Student: A phenylalanine sits on an accessible strand of my target, the archaeal DNA-directed RNA polymerase subunit Rpo5. How does this 92-residue minibinder approach it?

Target: MAEEAKKVDVLKHFLVPQHQILTKEEAQKLLETYNISPLQLPVILATDPVVKTIGAKPGDIIKITRKGKLGQTFYYRRVV

Starting binder: QNSPYPLFQSENPEYGAMLYIEPSKEFNKYRVRVSKKLFKRFIKILKSLGAKIISVKREGNIYILNIKVKSPYIMSAVIDRAIELIDKVLDQ

Computed backbone of the complex, before any changes:
């Protein structure tokens, strides 16, 4: 049995990058820009602690942003 | 206008490190732009995960790759390893 996690503010932990669920409009623009289906996106599991914390569901597209002293990284994943 | 939505984008001008990944028009194919600093290690990641390297072209300090993967799960693994690579380079 997975232990019952108390509401931990995973998003405020300084090592966790920002995760944003795309709106339906934003997701559509992403897919149209590249003329791709959602199935071509890299994935993240619905069981991921951050995914659970932000309430993302299978089918949602998440933008992940890592900002640091020496660089910036962002990417997209589809919840599966 | 210009899309704000690359599939993966990382750059660090101070270290001359850059990695961009975008889909190509064909299913499971991706175009990669990667700086010389990251190139050899990124190639190792691709090969270890079974990604096919279709072409490589060098333009100055940047390599342009076309790659093919068997699934988006492989691409997720590639991205996970690329993040680790970038962190290691910056944590020197």
């Amino acid at each position: 049995m997975a232990e019952e996690a108390k509401k931990v503010d995973v998003l405020k932990h300084f090592l966790v990058p920002q995760h944003q669920i795309l709106t339906k409009e934003e997701a559509q623009k992403l897919l149209e820009t590249y003329n791709i289906s959602p199935l071509q996106l890299p994935v993240i599991l619905a069981t991921d602690p951050v995914v659970k914390t932000i309430g993302a569901k299978p089918g949602d597209i998440i933008k992940i942003t890592r900002k640091g002293k020496l660089g910036q990284t962002f990417y997209y994943r589809r919840v599966v | 206008q210009n899309s704000p939505y690359p599939l993966f984008q990382s750059e660090n001008p101070e270290y001359g490190a850059m990695l961009y990944i975008e889909p190509s028009k064909e299913f499971n194919k991706y175009r990669v732009r990667v700086s010389k600093k990251l190139f050899k290690r990124f190639i190792k990641i691709l090969k270890s995960l079974g990604a096919k390297i279709i072409s490589v072209k060098r333009e100055g300090n940047i390599y342009i790759l076309n790659i093919k993967v068997k699934s988006p799960y492989i691409m997720s693994a590639v991205i996970d390893r690329a993040i680790e690579l970038i962190d290691k380079v910056l944590d020197q």

Tutor: Every structure and binding verdict here is computed, not measured. The binder's first strand pairs with target F74 and Y76, while its second helix covers target P42 and Y75 and forms salt bridges to target R66 and R77.

Student: What happens with binder changes S3D, P72K, M75W and S76P?

Tutor: Predicted affinity is lower, with no reliable pose. Binder S76 originally hydrogen-bonds to the backbone of target V43. Proline lacks that hydroxyl and strains helices, making it one suspect.

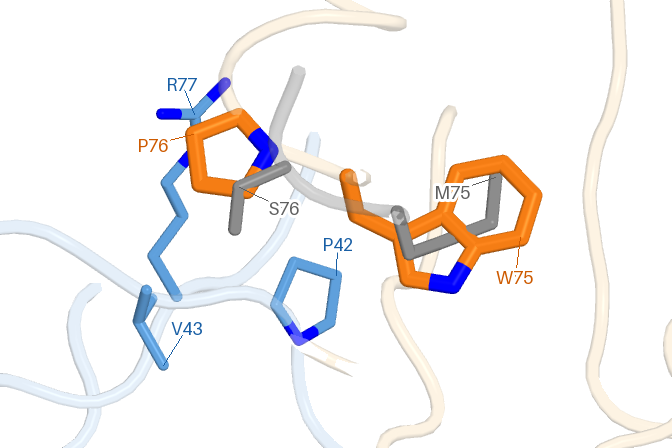
S76P and M75W overlaid on the earlier pose near target P42, V43 and R77, with old side chains gray, new ones orange and target residues blue. These views use one predicted model apiece and draw its polar contacts as dashes; the description keeps to bonds found in a majority of the models.

Student: And S10Y, E11R and D91A?

Tutor: Predicted affinity is about the same, so the start remains the current lead. Binder position 10 trades its hydrogen bond with target T73 for one to target L70's backbone, and binder R11 pairs with target Q72. The gains and losses may cancel.

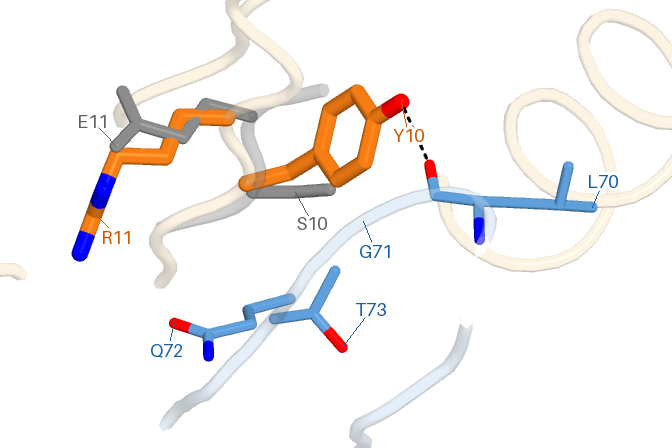
S10Y and E11R beside target L70, G71, Q72 and T73.

Student: How about P6I, S76V and L90R?

Tutor: They are predicted to impair binding, and placement becomes uncertain. Valine removes the serine hydroxyl, while arginine puts charge where binder L90 meets the nonpolar target L70. Either could hurt.

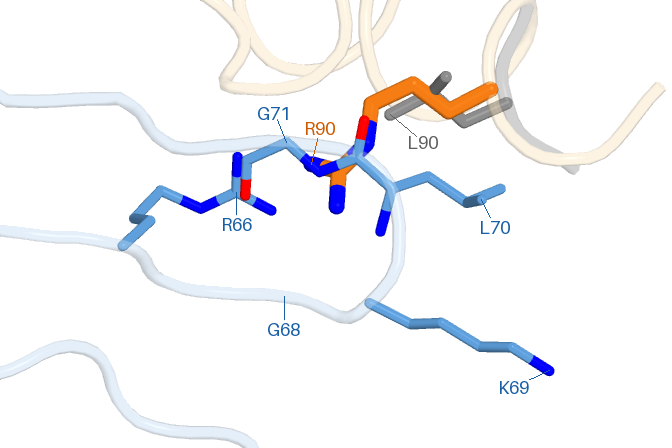
L90R overlaid on the earlier pose near target R66, K69 and L70.

Student: What about S3P, E14N, M75W and D87L?

Tutor: Predicted affinity hardly moves, and none is kept. Binder W75 retains methionine's contact with target P42, adds target L41 and hydrogen-bonds to target Q40's backbone. That may offset binder position 87 losing its salt bridge to target R66.

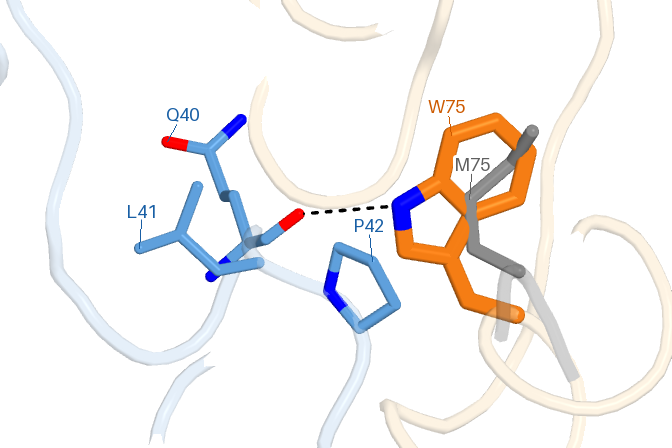
M75W beside target Q40, L41 and P42.

Student: Suppose we take S3D, F8K and N12H?

Tutor: Predicted affinity is lower, and no dependable complex emerges. Binder F8 normally lies against target T73 and Y75, a surface that probably suits a ring better than a charge. Binder N12's hydrogen bond to target L70 is also at stake.

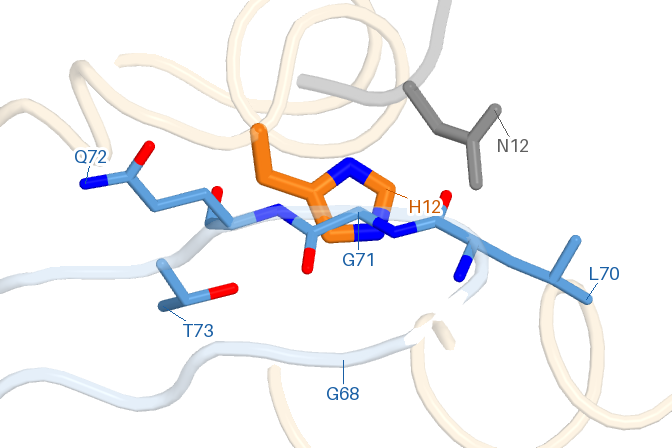
N12H overlaid on the earlier pose near target L70, G71 and T73.

Student: What do P4G, P6G, Q9Y and K25P do?

Tutor: Together they are predicted to improve binding greatly, making this candidate the current lead. Binder G6 gives up proline's contact with target F74 and makes a backbone hydrogen bond to target Y34. Binder Y9 keeps glutamine's pairing and packing with target F74, now offering a ring, and binder P25 gains a backbone bond to target Q40. Added flexibility may help the strand settle, but no change is isolated.

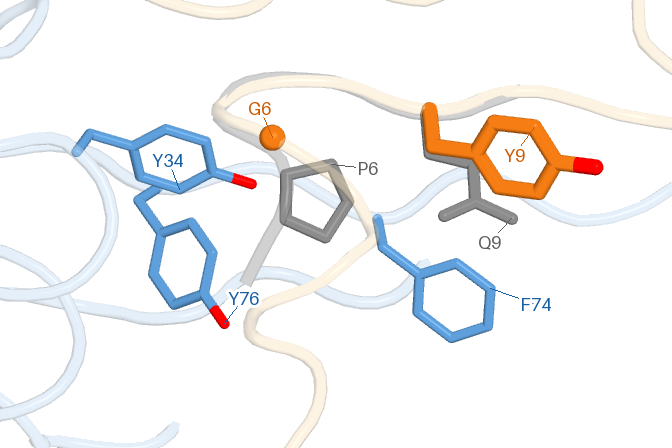
Q9Y and P6G beside target Y34, F74 and Y76.

Student: On that lead, what about S10Y, E11R and D87E?

Tutor: Predicted affinity is much lower. Binder positions 10 and 11 lose side-chain hydrogen bonds to target T73 and Q72, and binder E87 misses the salt bridge to target R66. The first two changes appeared in a neutral candidate earlier, so context may matter.

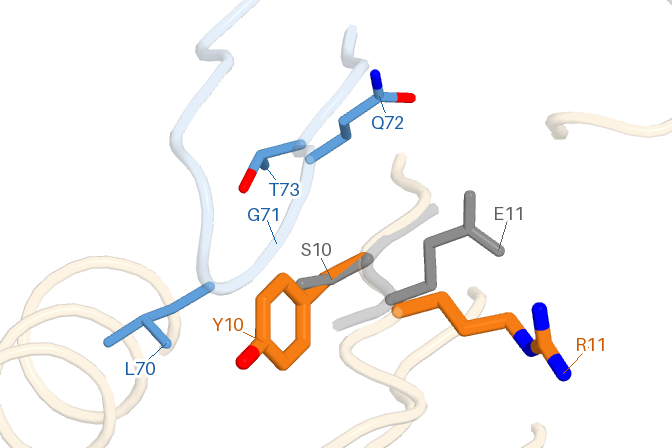
S10Y and E11R near target L70, G71, Q72 and T73.

Student: And G6S, L65I, V78I and D87E?

Tutor: These are predicted to impair binding severely. Binder E87 keeps the salt bridge this time, and binder positions 65 and 78 stay off the interface. Binder S6 loses the backbone bond to target Y34, perhaps because glycine bends more freely.

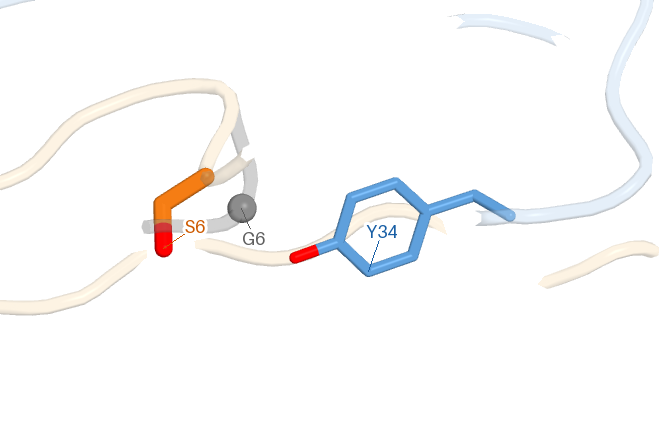
G6S beside target Y34.

Student: How do G4E, G6P, S10A and E11Y fare?

Tutor: Predicted affinity is far lower, without a trustworthy pose. Both flexible glycines go, along with the binder side chains that hydrogen-bond to target T73 and Q72, so blame is hard to divide.

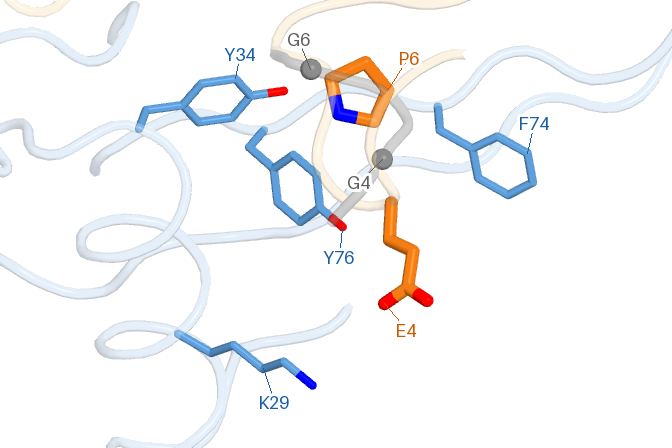
G6P and G4E near target K29, Y34, F74 and Y76.

Student: What follows from L7Y, P23W, P25Y and M75F?

Tutor: Much lower predicted affinity, and no clear docking. In the lead, binder L7 touches target L41, and binder P23 rests on target Y34 and I36. Large rings may crowd those close fits.

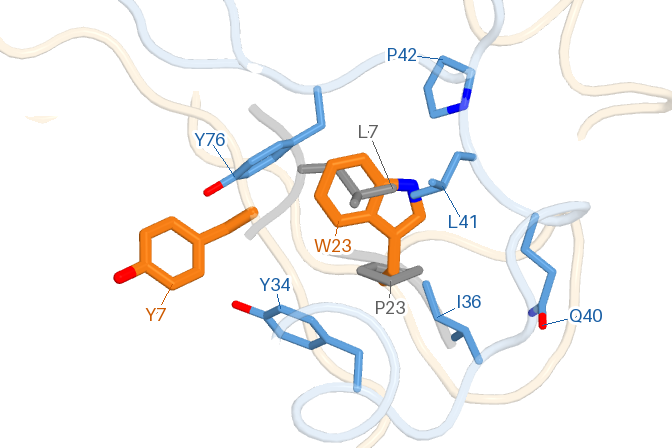
L7Y and P23W overlaid on the earlier pose near target Y34, I36 and L41.

Student: What about G6K, E11D, N12S and I79V?

Tutor: The set is predicted to impair binding sharply. Binder K6 loses the bond to target Y34, and the shorter binder D11 keeps only backbone pairing with target Q72. Binder V79, a carbon smaller than isoleucine, holds target Y75 but no longer reaches target P42.

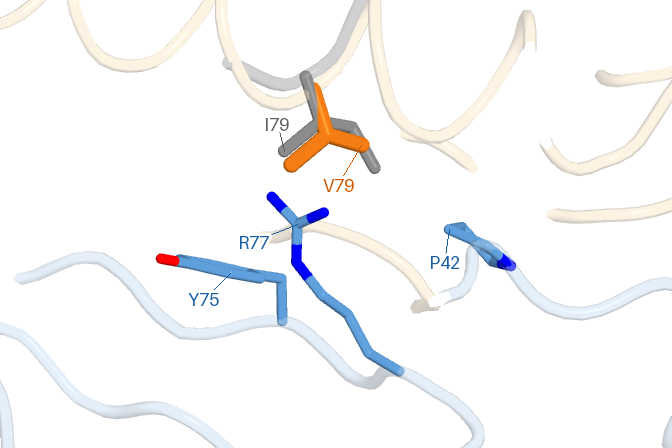
I79V beside target P42, Y75 and R77.

Student: And F27V, Y73H and L90F?

Tutor: Predicted affinity is far lower. Binder position 27 lets go of target L39 and only grazes target Q40, while binder H73 keeps target V43 but loses target V80. Binder F90, though larger than leucine, merely brushes target L70, suggesting that shape matters alongside size.

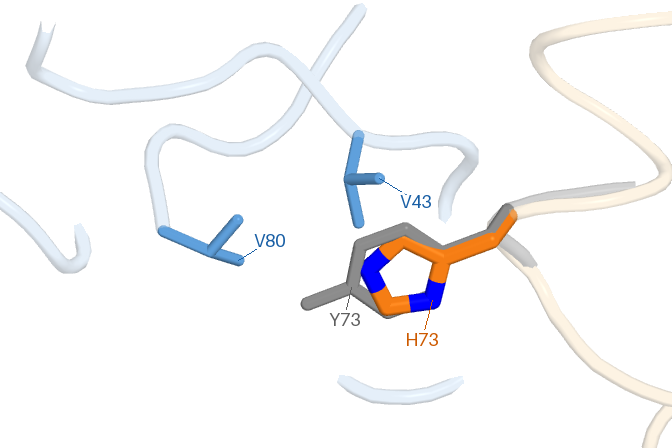
Y73H beside target V43 and V80.

Student: How about F8Y, E22K and D87H?

Tutor: They are predicted to impair binding greatly. Binder Y8 retains target T73 and Y75, but binder K22 slips off target Y34, and binder H87 swaps the salt bridge with target R66 for a hydrogen bond. These modest shifts don't fully explain the drop.

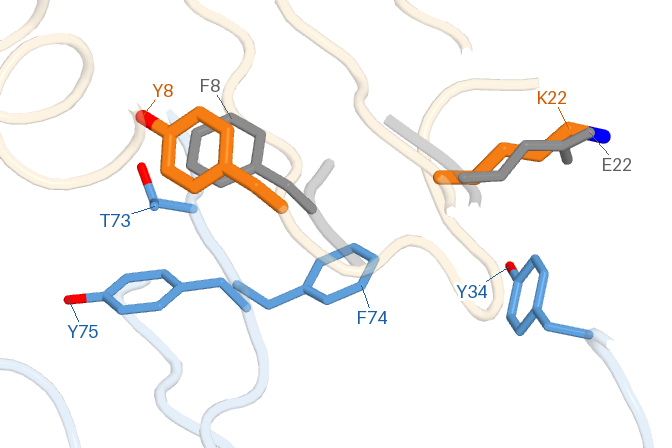
F8Y and E22K near target Y34, T73, F74 and Y75.

Student: Suppose we take P13L, P25F, S76W and I79Q?

Tutor: Predicted affinity is much lower, and the pose is unresolved. Tryptophan may not fit where binder S76 bonds to target V43, and glutamine brings polarity to binder I79's nonpolar contact with target P42 and Y75.

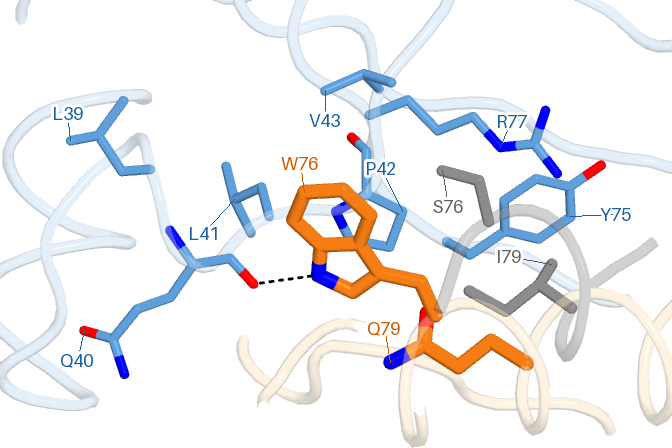
S76W and I79Q overlaid on the earlier pose near target P42, V43 and Y75.

Student: What do Q1N, E26L, F27Q and I83T do?

Tutor: They are predicted to impair binding heavily. Binder Q27 loses the ring's packing on target L39 and Q40, and binder T83 keeps target R66 but loses target Y75. Both give up hydrophobic surface, a plausible cost.

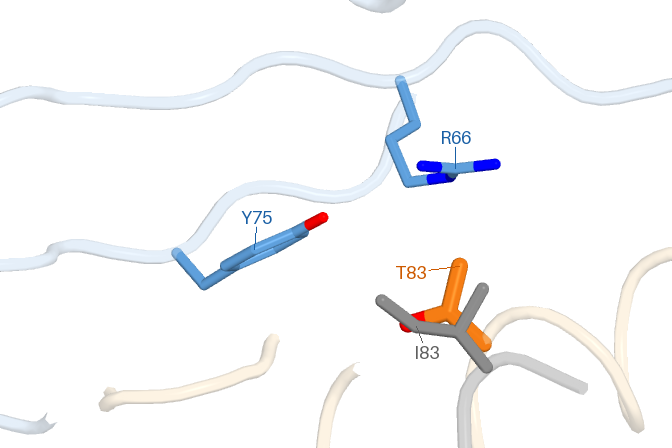
I83T beside target R66 and Y75.

Student: And Q1M, L7K, S24E and L90N?

Tutor: Predicted affinity is far lower. Binder K7 loses leucine's packing on target L41 and backbone pairing with target Y76, and binder Y9 separates from target F74. Charge here may unseat the strand, although binder N90 also leaves target L70.

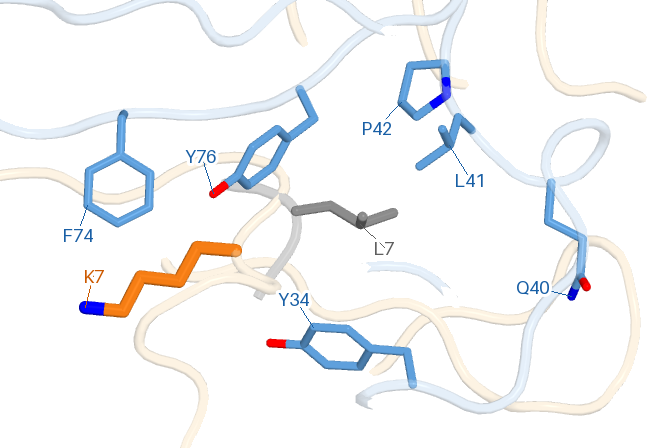
L7K near target L41, F74 and Y76.

Student: What about Y5K, S24Y and Y30W?

Tutor: Predicted affinity is higher, so this candidate becomes the current lead. Binder position 5 moves from grazing target Y34 to lying against target F74, and binder Y24 preserves the backbone bond to target Q40. Binder W30 exchanges tyrosine's hydrogen bond to target Q40 for packing on target P42, while binder L7 gains target L30 and Y34. Broader nonpolar contact may explain the shared gain.

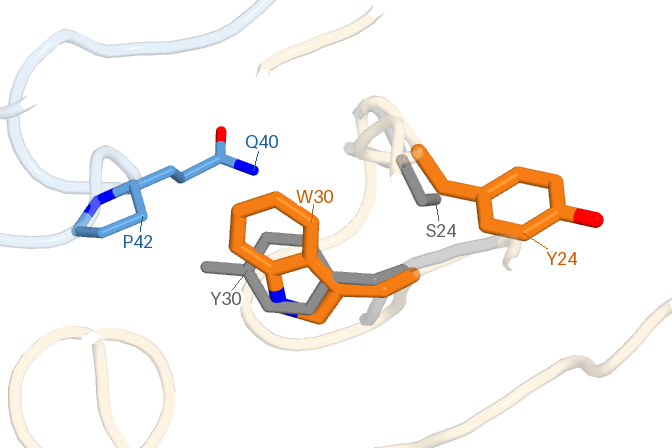
S24Y and Y30W beside target Q40 and P42.

Student: Which candidate is best overall?

Tutor: That one, with a confidently modelled interface and much higher predicted affinity than the start. It carries P4G, Y5K, P6G, Q9Y, S24Y, K25P and Y30W.

Final binder: QNSGKGLFYSENPEYGAMLYIEPYPEFNKWRVRVSKKLFKRFIKILKSLGAKIISVKREGNIYILNIKVKSPYIMSAVIDRAIELIDKVLDQ

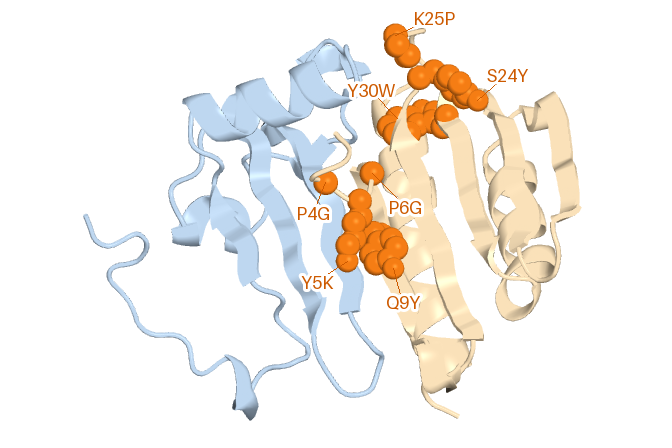
The final complex, with the target pale blue, the binder pale orange and side chains differing from the start as orange spheres.

Student: So what does this target want?

Tutor: The predictions favor a strand paired with target Q72, F74 and Y76. On the binder, that goes with glycine at 6, leucine at 7, aromatic rings at 8 and 9, and hydrogen-bonding side chains at 10 and 11.

They also favor nonpolar cover: binder P23 on target Y34 and I36, binder F27 on target L39, binder W30 and I79 on target P42, binder Y73 on target V43 and V80, binder I83 on target Y75, and binder L90 on target L70. A small serine at binder 76 reaches the target's backbone, and aspartates at binder 80 and 87 meet target R77 and R66, though one candidate loses the latter bridge at no net predicted cost.

Since changes come in groups, the warnings are inferences: avoid charge at binder 7 and 8, replacing binder G6 or S76, and smaller or more polar side chains at binder 27, 73, 79 and 83.